# Antibody replacements against a Bradyrhizobium NIPSNAP protein

The binder, an antibody Fv, covered a surface of the Bradyrhizobium NIPSNAP protein where helices lay beside strands, presenting a mixture of aromatic, aliphatic and charged side chains. All structures here were predicted, and the outcomes were computed from their interfaces rather than measured.

Target sequence: MAIVQFTRFKSDKPEEMIKTAKQAKAIFEKHGAEFLRLSRFHTGMWAGEFLISTRYSSWEVYGKVQEALAKDEAFTKLYANTATFAELKGRNIAVGIDL

Starting design: VH: EVQLVQSGAEVKKPGSSVKVSCKASGGTFNDYIYSWVRQAPGQGLEWMGVIIPIYGTTNYAQKFQGRVTITADESTSTAYMELSSLRSEDTAVYYCARSDSEFLALLYWGQGTLVTVSS VL: NFMLTQPHSVSESPGKTVTISCTRSSGVIFPQYLQWYQQRPGSAPTTVIYEAYFRPSGVPDRFSGSIDSSSNSASLTISGLKTEDEADYYCQSPDSSKKYAVFGGGTKLTVL

This is the structural model for those sequences.
């Protein structure tokens, strides 16, 4: 059962968001995430905000990736740096439903 | 604008129960998660439990298991905490707090409700 | 199942910098699960740092957070101390199951 984590950021520095997302993608996928994608909301009450989507094949993989990130110095530094130019607006998890 | 407005102060006798309300505004009630935290006079913050209203799921701190009941009423956008078998040690300010997920901070706090248990 | 240990009190002069520590007794401290709350006397808590590093809107940038993985600890740093910073400060994170919240014991900051 697939797990997708959504993280919303507000920032007036899109070049920094893109640079950060590229580095985050490499780190997350190295630890076993299926992907990390960066999107920007085009419409709605969140228009202009950035969305980072990370996908995991199971809750077990999600847990292992989270533990690995906590010990990854490159991630820790990257996350701390993100706070200097972006505001975290929310984080949610979606659980896939087979159709 | 997010606001959590709690019911007023209460004075209770040992052995009775208290039910504190927390009316939420700002967003759709069932999209969020509501926790209850208490603080005895001169003491730190103590987490009591949480409700996830969309699923009706609750988790209680072991210390309060069997004495606390947390409920939610979507129609009134109100969360409730009921603590039974009150003792003098339950004298505290009781706070409700909202988060957007169980992983995010308790970002919004109610004003607090003083519950005094006196013999 | 774990404790978050904070110093009971810290003090420092206006304009200076103070750091408040929060050490997790077992398990790994995760930036995404670490919060700091400020509680002024007679007031409800407010969030000053969430997910170890992020400030909610309205919190001054002189408040910052950090993680030291080697000591399994988090820190809240307040630079340019002002008298209004005098408050109790609590760290908080969920337990390993993510079902329960754990608060540190709190630190009283005095600005002399």
């Amino acid at each position: 059962m697939a797990i997708v984590q959504f993280t919303r950021f507000k920032s007036d520095k899109p070049e920094e968001m893109i640079k950060t997302a590229k580095q985050a993608k490499a780190i997350f996928e190295k630890h076993g995430a299926e992907f990390l994608r960066l999107s920007r909301f085009h419409t709605g009450m969140w228009a202009g905000e950035f969305l980072i989507s990370t996908r995991y094949s199971s809750w077990e993989v999600y847990g292992k990736v989270q533990e690995a990130l906590a010990k990854d110095e490159a991630f820790t530094k990257l996350y701390a740096n993100t706070a200097t130019f972006a505001e975290l607006k929310g984080r949610n998890i979606a659980v896939g439903i087979d159709l | 604008e997010v606001q959590l407005v709690q019911s007023g102060a209460e004075v209770k006798k040992p052995g009775s129960s208290v039910k504190v309300s927390c009316k939420a505004s700002g967003g759709t009630f069932n999209d969020y998660i509501y926790s209850w935290v208490r603080q005895a006079p001169g003491q730190g913050l103590e987490w009591m439990g949480v409700i996830i209203p969309i699923y009706g799921t609750t988790n209680y701190a072991q210390k309060f298991q069997g004495r606390v009941t947390i409920t939610a009423d979507e129609s009134t956008s109100t969360a409730y905490m009921e603590l039974s078998s009150l003792r003098s040690e339950d004298t505290a300010v009781y706070y409700c707090a909202r988060s957007d997920s169980e992983f995010l901070a308790l970002l919004y706090w109610g004003q607090g409700t003083l519950v005094t248990v006196s013999s | 199942n774990f404790m978050l240990t904070q110093p009971h009190s810290v003090s420092e002069s206006p304009g200076k910098t103070v750091t408040i520590s929060c050490t997790r007794s077992s398990g790994v401290i995760f930036p995404q699960y670490l919060q700091w709350y400020q509680q002024r006397p007679g007031s409800a808590p407010t969030t000053v740092i969430y997910e170890a590093y992020f400030r909610p809107s309205g919190v001054p940038d002189r408040f910052s957070g950090s993680i030291d993985s080697s000591s399994n600890s988090a820190s809240l740093t307040i630079s340019g101390l002002k008298t209004e910073d005098e408050a109790d400060y609590y760290c908080q994170s969920p337990d390993s199951s993510k079902k329960y919240a754990v608060f540190g014991g709190g630190t009283k900051l005095t600005v002399l």

Numbering ran sequentially along each chain, not by an antibody scheme. At the start, the light-chain loop CDR-L1 lay mainly against the target's helices, while CDR-L2 spanned helical Y79 and strand residues L88 and R91 of the target. Heavy-chain CDR-H3 reached target I93. Each trial was made from, and compared with, the best design so far, called the parent.

Trial 1. Heavy-chain L106->F in CDR-H3 and light-chain Y33->N in CDR-L1 together ranked better, and both were carried forward. Neither side chain at heavy-chain 106 had a steady target contact. Light-chain Y33 had grazed target Y62 and Q66, which the shorter asparagine no longer did, while light-chain V28 gained packing against target K71. These small changes did not reveal which replacement helped.

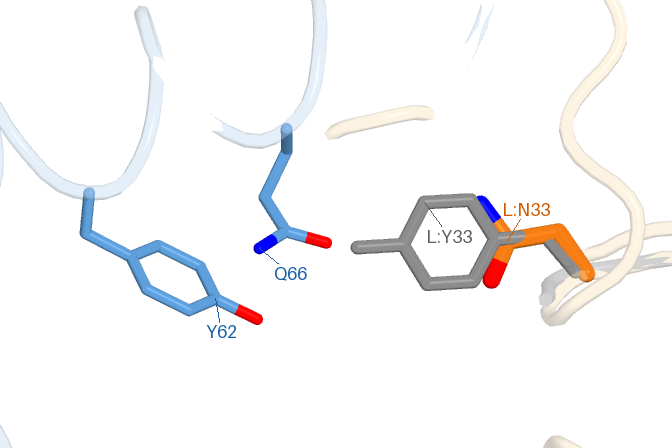
Light-chain Y33->N near target Y62 and Q66, with the old side chain gray, the new one orange and target residues blue. In every panel, a dashed line is a polar contact in that particular model; a bond that most other predictions lack is treated as absent in the text.

Trial 2. With light-chain E51->I and F54->M, both in CDR-L2, predicted affinity was far lower. E51 had formed a salt bridge with target R91 and a hydrogen bond with target Y79, while F54 had nestled among target F9, Y79, A83 and L88. The variant could not be placed reliably. Isoleucine can make neither polar interaction, and methionine lacks a ring, so both were plausible liabilities.

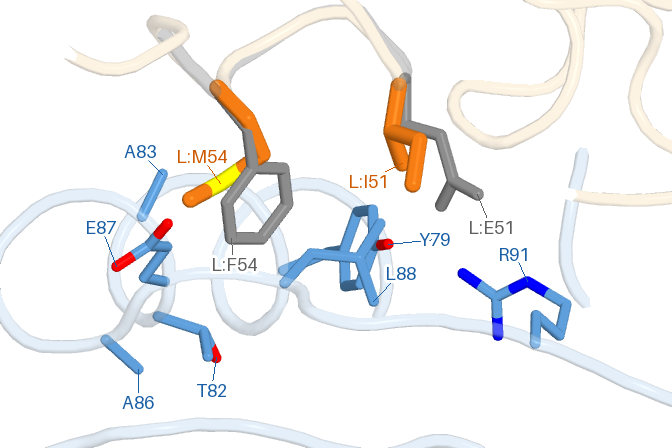
Light-chain E51->I and F54->M, laid onto the earlier design's pose, near target Y79, L88 and R91.

Trial 3. Light-chain Y53->K and F54->V were strongly disfavored by the calculation. In the parent, Y53 rested against target Y79 and A80, next to the hydrophobic patch covered by F54. No dependable binding pose emerged. Exchanging adjacent rings for a flexible cation and a small branched side chain probably removed too much packing surface.

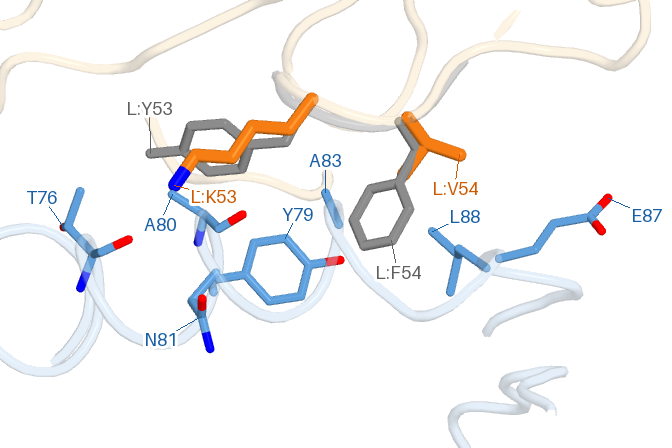
Light-chain Y53->K and F54->V, laid onto the earlier design's pose, near target Y79, A80 and L88.

Trial 4. Light-chain F54->M alone ranked far worse. The packing against target F9, Y79, A83 and L88 gave way to an uncertain pose, so this replacement was enough to produce the kind of loss seen in trial 2. Because methionine is also hydrophobic, the patch seemed to need the flat, rigid shape of a ring.

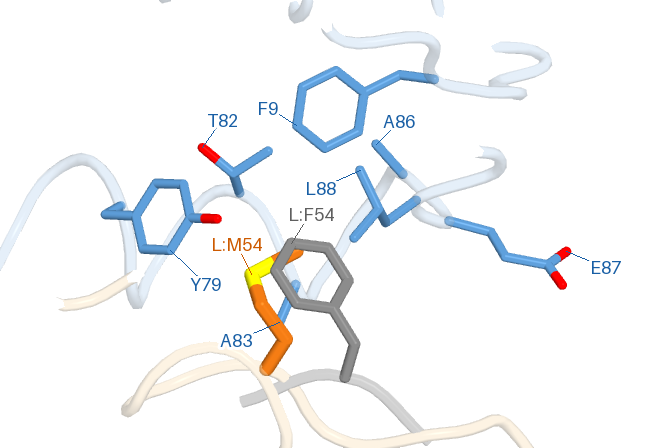
Light-chain F54->M among target F9, Y79, A83 and L88.

Trial 5. Predicted affinity was lower for heavy-chain S101->I, in CDR-H3, combined with light-chain F54->Y. The serine had brushed target R91, whereas isoleucine found no steady contact. Tyrosine kept the phenylalanine's packing partners. The cost could have come from a hydroxyl in nonpolar surroundings, from added bulk in the heavy-chain loop, or from both.

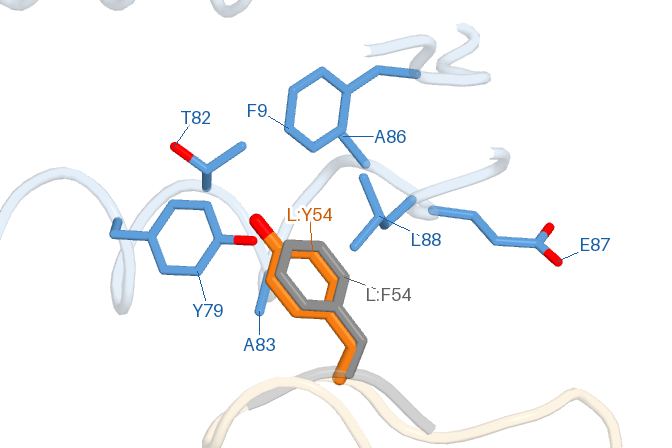
Light-chain F54->Y among target F9, Y79, A83 and L88.

Trial 6. The calculation strongly disfavored light-chain E51->W. Glutamate had linked target Y79 and R91 while lying against target L88; with tryptophan, the complex had no reliable arrangement. A bulky neutral ring cannot pair with arginine's charge as a carboxylate does, and it may also have crowded the site.

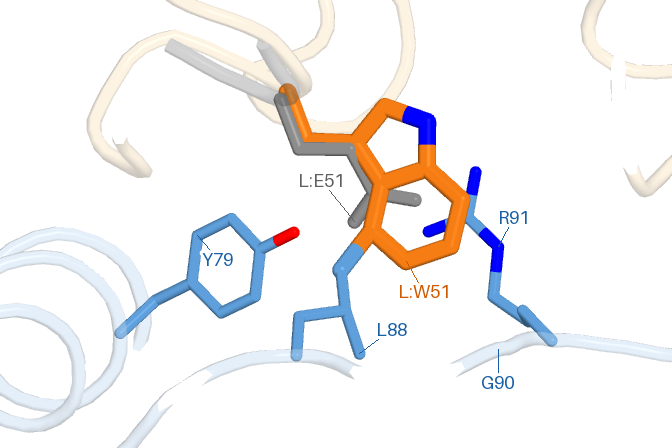
Light-chain E51->W beside target Y79, L88 and R91.

Trial 7. Light-chain Y50->A, in the framework bordering CDR-L2, and F54->S ranked far worse. Y50 had both packed against target L88 and hydrogen-bonded to its backbone, and F54 had touched the same leucine. The variant yielded no trustworthy pose. The small side chains presumably left this area uncovered, although the share due to Y50->A was not isolated.

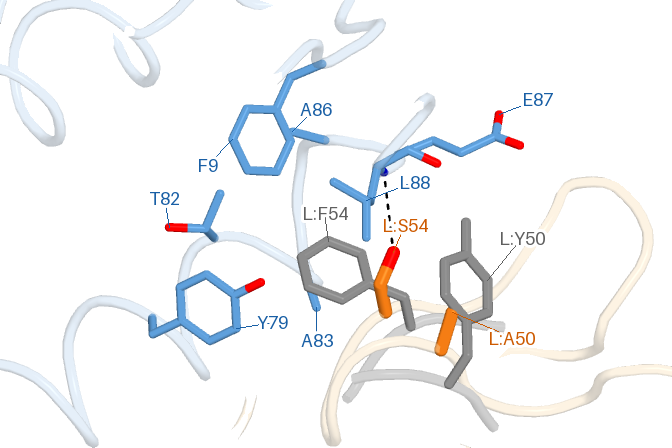
Light-chain Y50->A and F54->S near target F9, Y79 and L88.

Trial 8. Light-chain Q32->N, in CDR-L1, lowered predicted affinity. Glutamine had packed against target Y79 and R91, but asparagine only skimmed them and target Q66. The amide was retained on a side chain one methylene shorter, which suggested that reach mattered here.

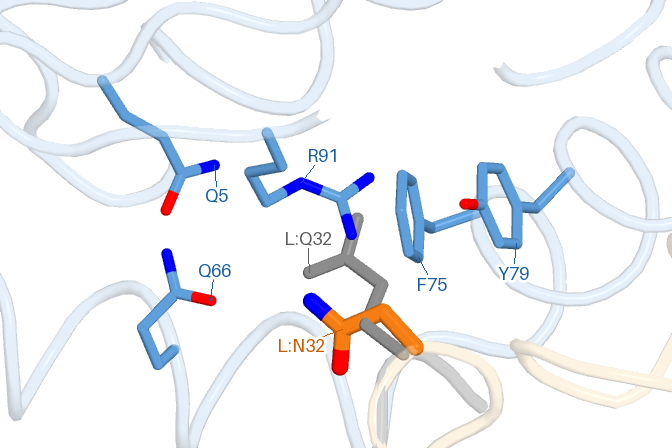
Light-chain Q32->N near target Q66, Y79 and R91.

Trial 9. Light-chain P31->W in CDR-L1 and Y53->I in CDR-L2 were heavily disfavored. Proline had touched target Y79, and tryptophan extended this to target L69, A70, F75 and T76. Isoleucine kept target Y79 and A80 and added A83, while heavy-chain F103 picked up target I93. However, light-chain V28 lost target K71, and light-chain Q32 lost target Y79. The added contacts may have come at the expense of the loop's fit.

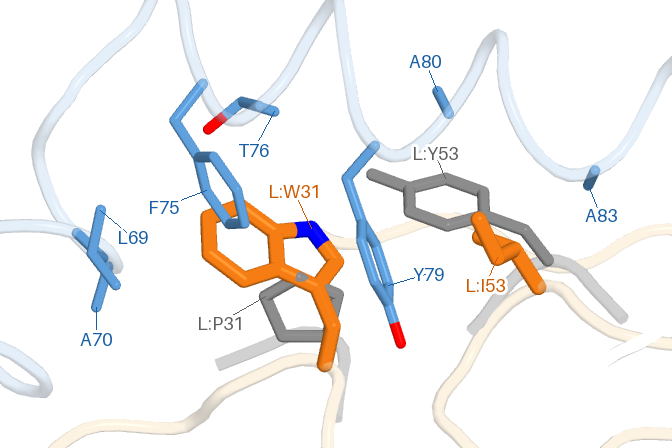
Light-chain P31->W and Y53->I near target L69, F75, Y79 and A80.

Trial 10. On its own, light-chain Y53->L gave a far lower predicted affinity. Leucine still lay against target Y79 and A80, and heavy-chain F103 gained target I93, so the contacts did not explain the drop. A flat ring may have matched this helix surface more closely than a branched side chain.

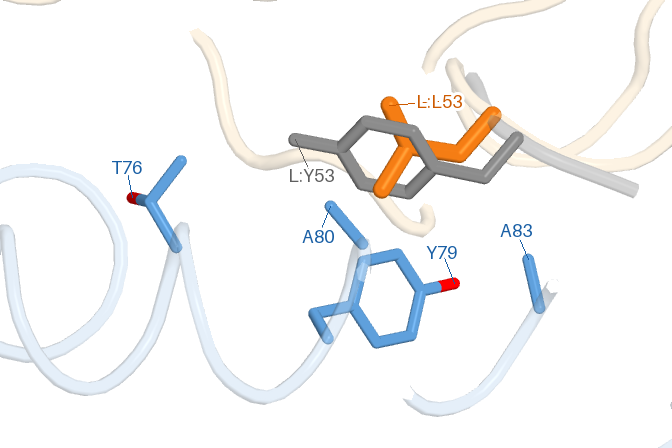
Light-chain Y53->L beside target T76, Y79, A80 and A83.

Trial 11. The pair light-chain Y53->R and F54->W ranked far worse. The parent's rings had both met target Y79, but the variant could not be positioned with confidence. Arginine brought charge to a largely nonpolar contact and tryptophan needed more room, so either might have disturbed the fit.

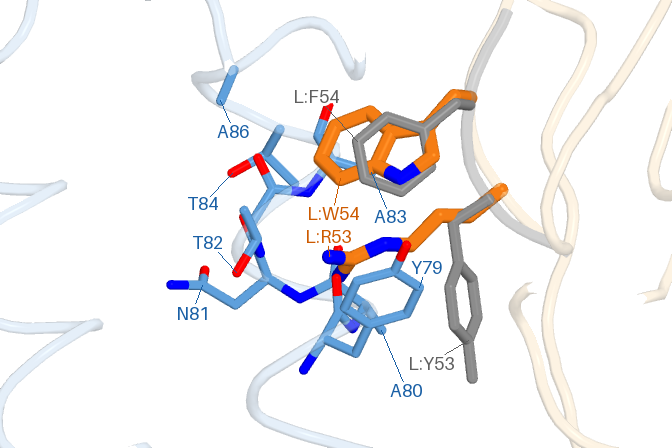
Light-chain Y53->R and F54->W, laid onto the earlier design's pose, near target Y79, A80 and A83.

Trial 12. Light-chain Q32->Y with F54->W was disfavored. Tyrosine retained the glutamine's contacts with target Y79 and R91 and added F75. Tryptophan covered the old patch, spread to target T82, A86 and E87, and hydrogen-bonded to target Y79. A larger ring could thus be accommodated in the model, but the broader contact brought no benefit, and the cause of the loss was unclear.

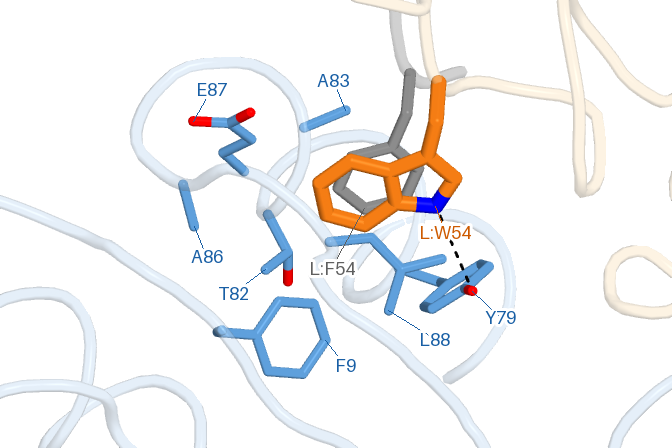
Light-chain F54->W among target F9, Y79, T82, A86 and L88.

Trial 13. Light-chain Y53->I alone ranked worse. Isoleucine kept the tyrosine's partners, target Y79 and A80, and added A83, while heavy-chain F103 gained target I93. As with leucine, aliphatic packing seemed a poor substitute for a ring. The loss was smaller than in trial 9, implying that light-chain P31->W had carried its own cost there.

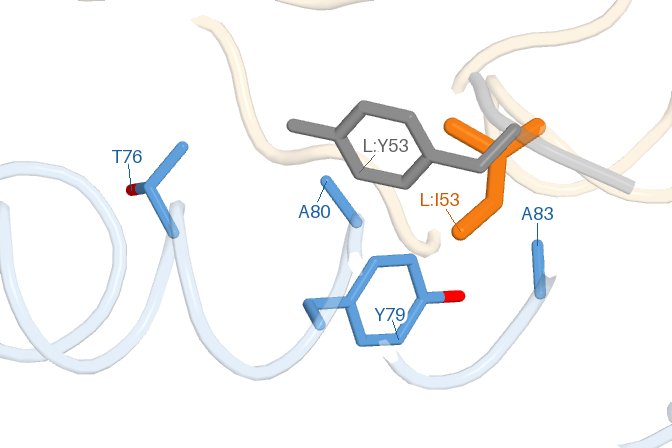
Light-chain Y53->I beside target Y79, A80 and A83.

Trial 14. Predicted affinity was higher with light-chain Y53->F, and this variant became the parent. The ring stayed against target Y79 and A80, and light-chain framework residue S69 gained contact with target E73. Together with the leucine and isoleucine results, this suggested that the site rewarded an aromatic ring and did better without the hydroxyl.

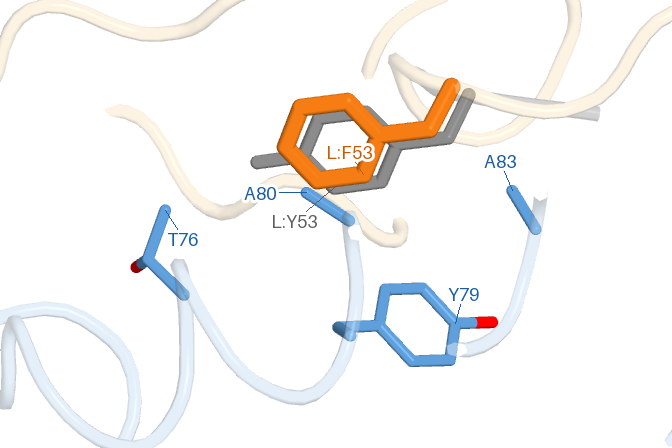
Light-chain Y53->F beside target T76, Y79 and A80.

Trial 15. Combining light-chain Q32->Y and F54->L made predicted affinity much lower. Q32 had lain against target Y79 and R91, and F54 against its usual patch, now including target T82. No convincing pose remained. Since Y32 had been compatible with a pose in trial 12, losing the ring at light-chain 54 was the likelier cause.

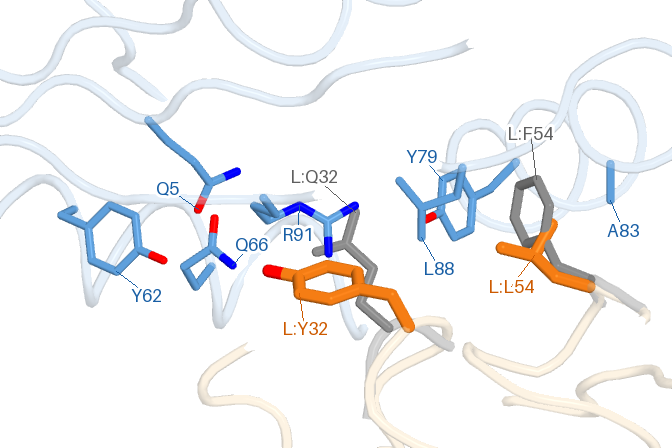
Light-chain Q32->Y and F54->L, laid onto the earlier design's pose, near target Y79, L88 and R91.

Trial 16. Heavy-chain F103->Y in CDR-H3 and light-chain F53->Y ranked far worse. Heavy-chain Y103 kept the packing against target R91 and added hydrogen bonds to target Q5 and Y62. Light-chain 53 kept its partners, light-chain F30 gained target Q66, and light-chain S69 lost target E73. Undoing trial 14 probably explained part of the drop, and the new hydrogen bonds may not have repaid the cost of taking a hydroxyl out of water.

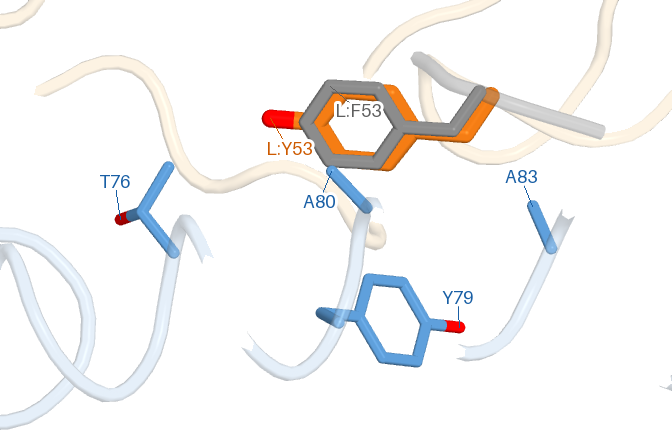
Light-chain F53->Y beside target T76, Y79 and A80.

Trial 17. Light-chain Y50->K and F54->S were strongly disfavored. Lysine still touched target L88 but lost the tyrosine's hydrogen bond to its backbone. Serine bonded to that backbone instead, while giving up the phenylalanine's packing. Heavy-chain E102 and F103 gained contacts with target I93 and light-chain F30 with target Q66, whereas light-chain S69 lost target E73. The gains apparently could not replace the aromatic packing.

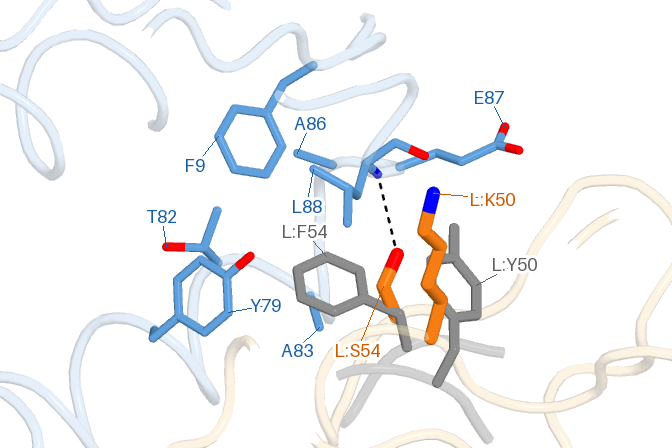
Light-chain Y50->K and F54->S near target F9, Y79 and L88.

Trial 18. Light-chain P31->S and N33->Y, both in CDR-L1, were favored by the calculation and were kept. Proline had packed against target T76 and Y79, while serine only grazed target F75 and Y79. The restored tyrosine brushed target Q66, where asparagine had made no steady contact. Such faint contacts did not explain the gain. Removing proline may have relaxed the loop, but neither replacement was tested alone.

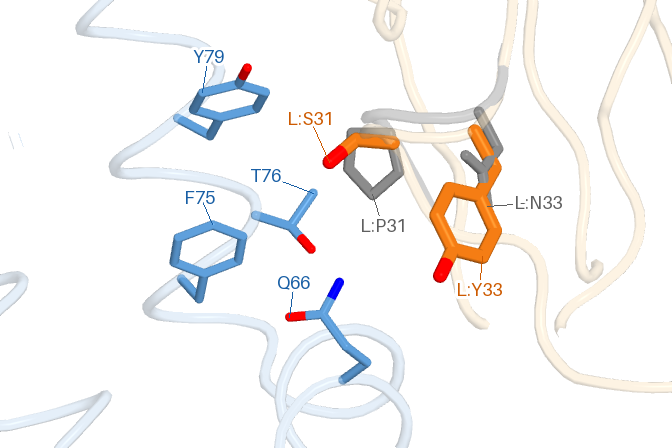
Light-chain P31->S and N33->Y near target Q66, F75, T76 and Y79.

The design from trial 18 was the best overall and ranked far better than the start, with a confidently predicted interface. It carried heavy-chain L106->F and light-chain P31->S and Y53->F, with light-chain 33 back at its original tyrosine.

Final design: VH: EVQLVQSGAEVKKPGSSVKVSCKASGGTFNDYIYSWVRQAPGQGLEWMGVIIPIYGTTNYAQKFQGRVTITADESTSTAYMELSSLRSEDTAVYYCARSDSEFLAFLYWGQGTLVTVSS VL: NFMLTQPHSVSESPGKTVTISCTRSSGVIFSQYLQWYQQRPGSAPTTVIYEAFFRPSGVPDRFSGSIDSSSNSASLTISGLKTEDEADYYCQSPDSSKKYAVFGGGTKLTVL

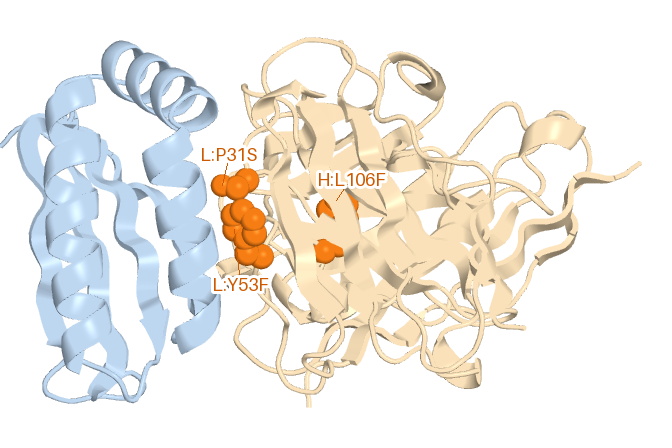
The whole final complex, with the target pale blue, the binder pale orange and side chains that differ from the start as orange spheres.

Against this target, the predictions favored an interface centered on light-chain CDR-L2. Phenylalanine was preferred at light-chain 54, over target F9, Y79, T82, A83 and L88, and at light-chain 53, against target Y79 and A80. Glutamate at light-chain 51 supplied the charge for target R91 and a hydrogen bond to target Y79. Light-chain Y50 held the backbone of target L88, although it was never replaced alone, and light-chain Q32 had the length to reach target Y79 and R91.

Around this center, hydrophobic light-chain V28 and F30 covered the target's helical surface near A70, and light-chain I67 and S69 met target T76 and E73. Heavy-chain S101 hydrogen-bonded to the backbone of target R91, with heavy-chain E102 and F103 against target I93.

The predictions disfavored nonaromatic side chains at light-chain 53 or 54, loss of the acid at light-chain 51 and a shorter amide at light-chain 32. Variants with bulkier rings at light-chain 31, 32 or 54, or an added hydroxyl at heavy-chain 103, also ranked worse in the combinations tried, even when they touched more of the target.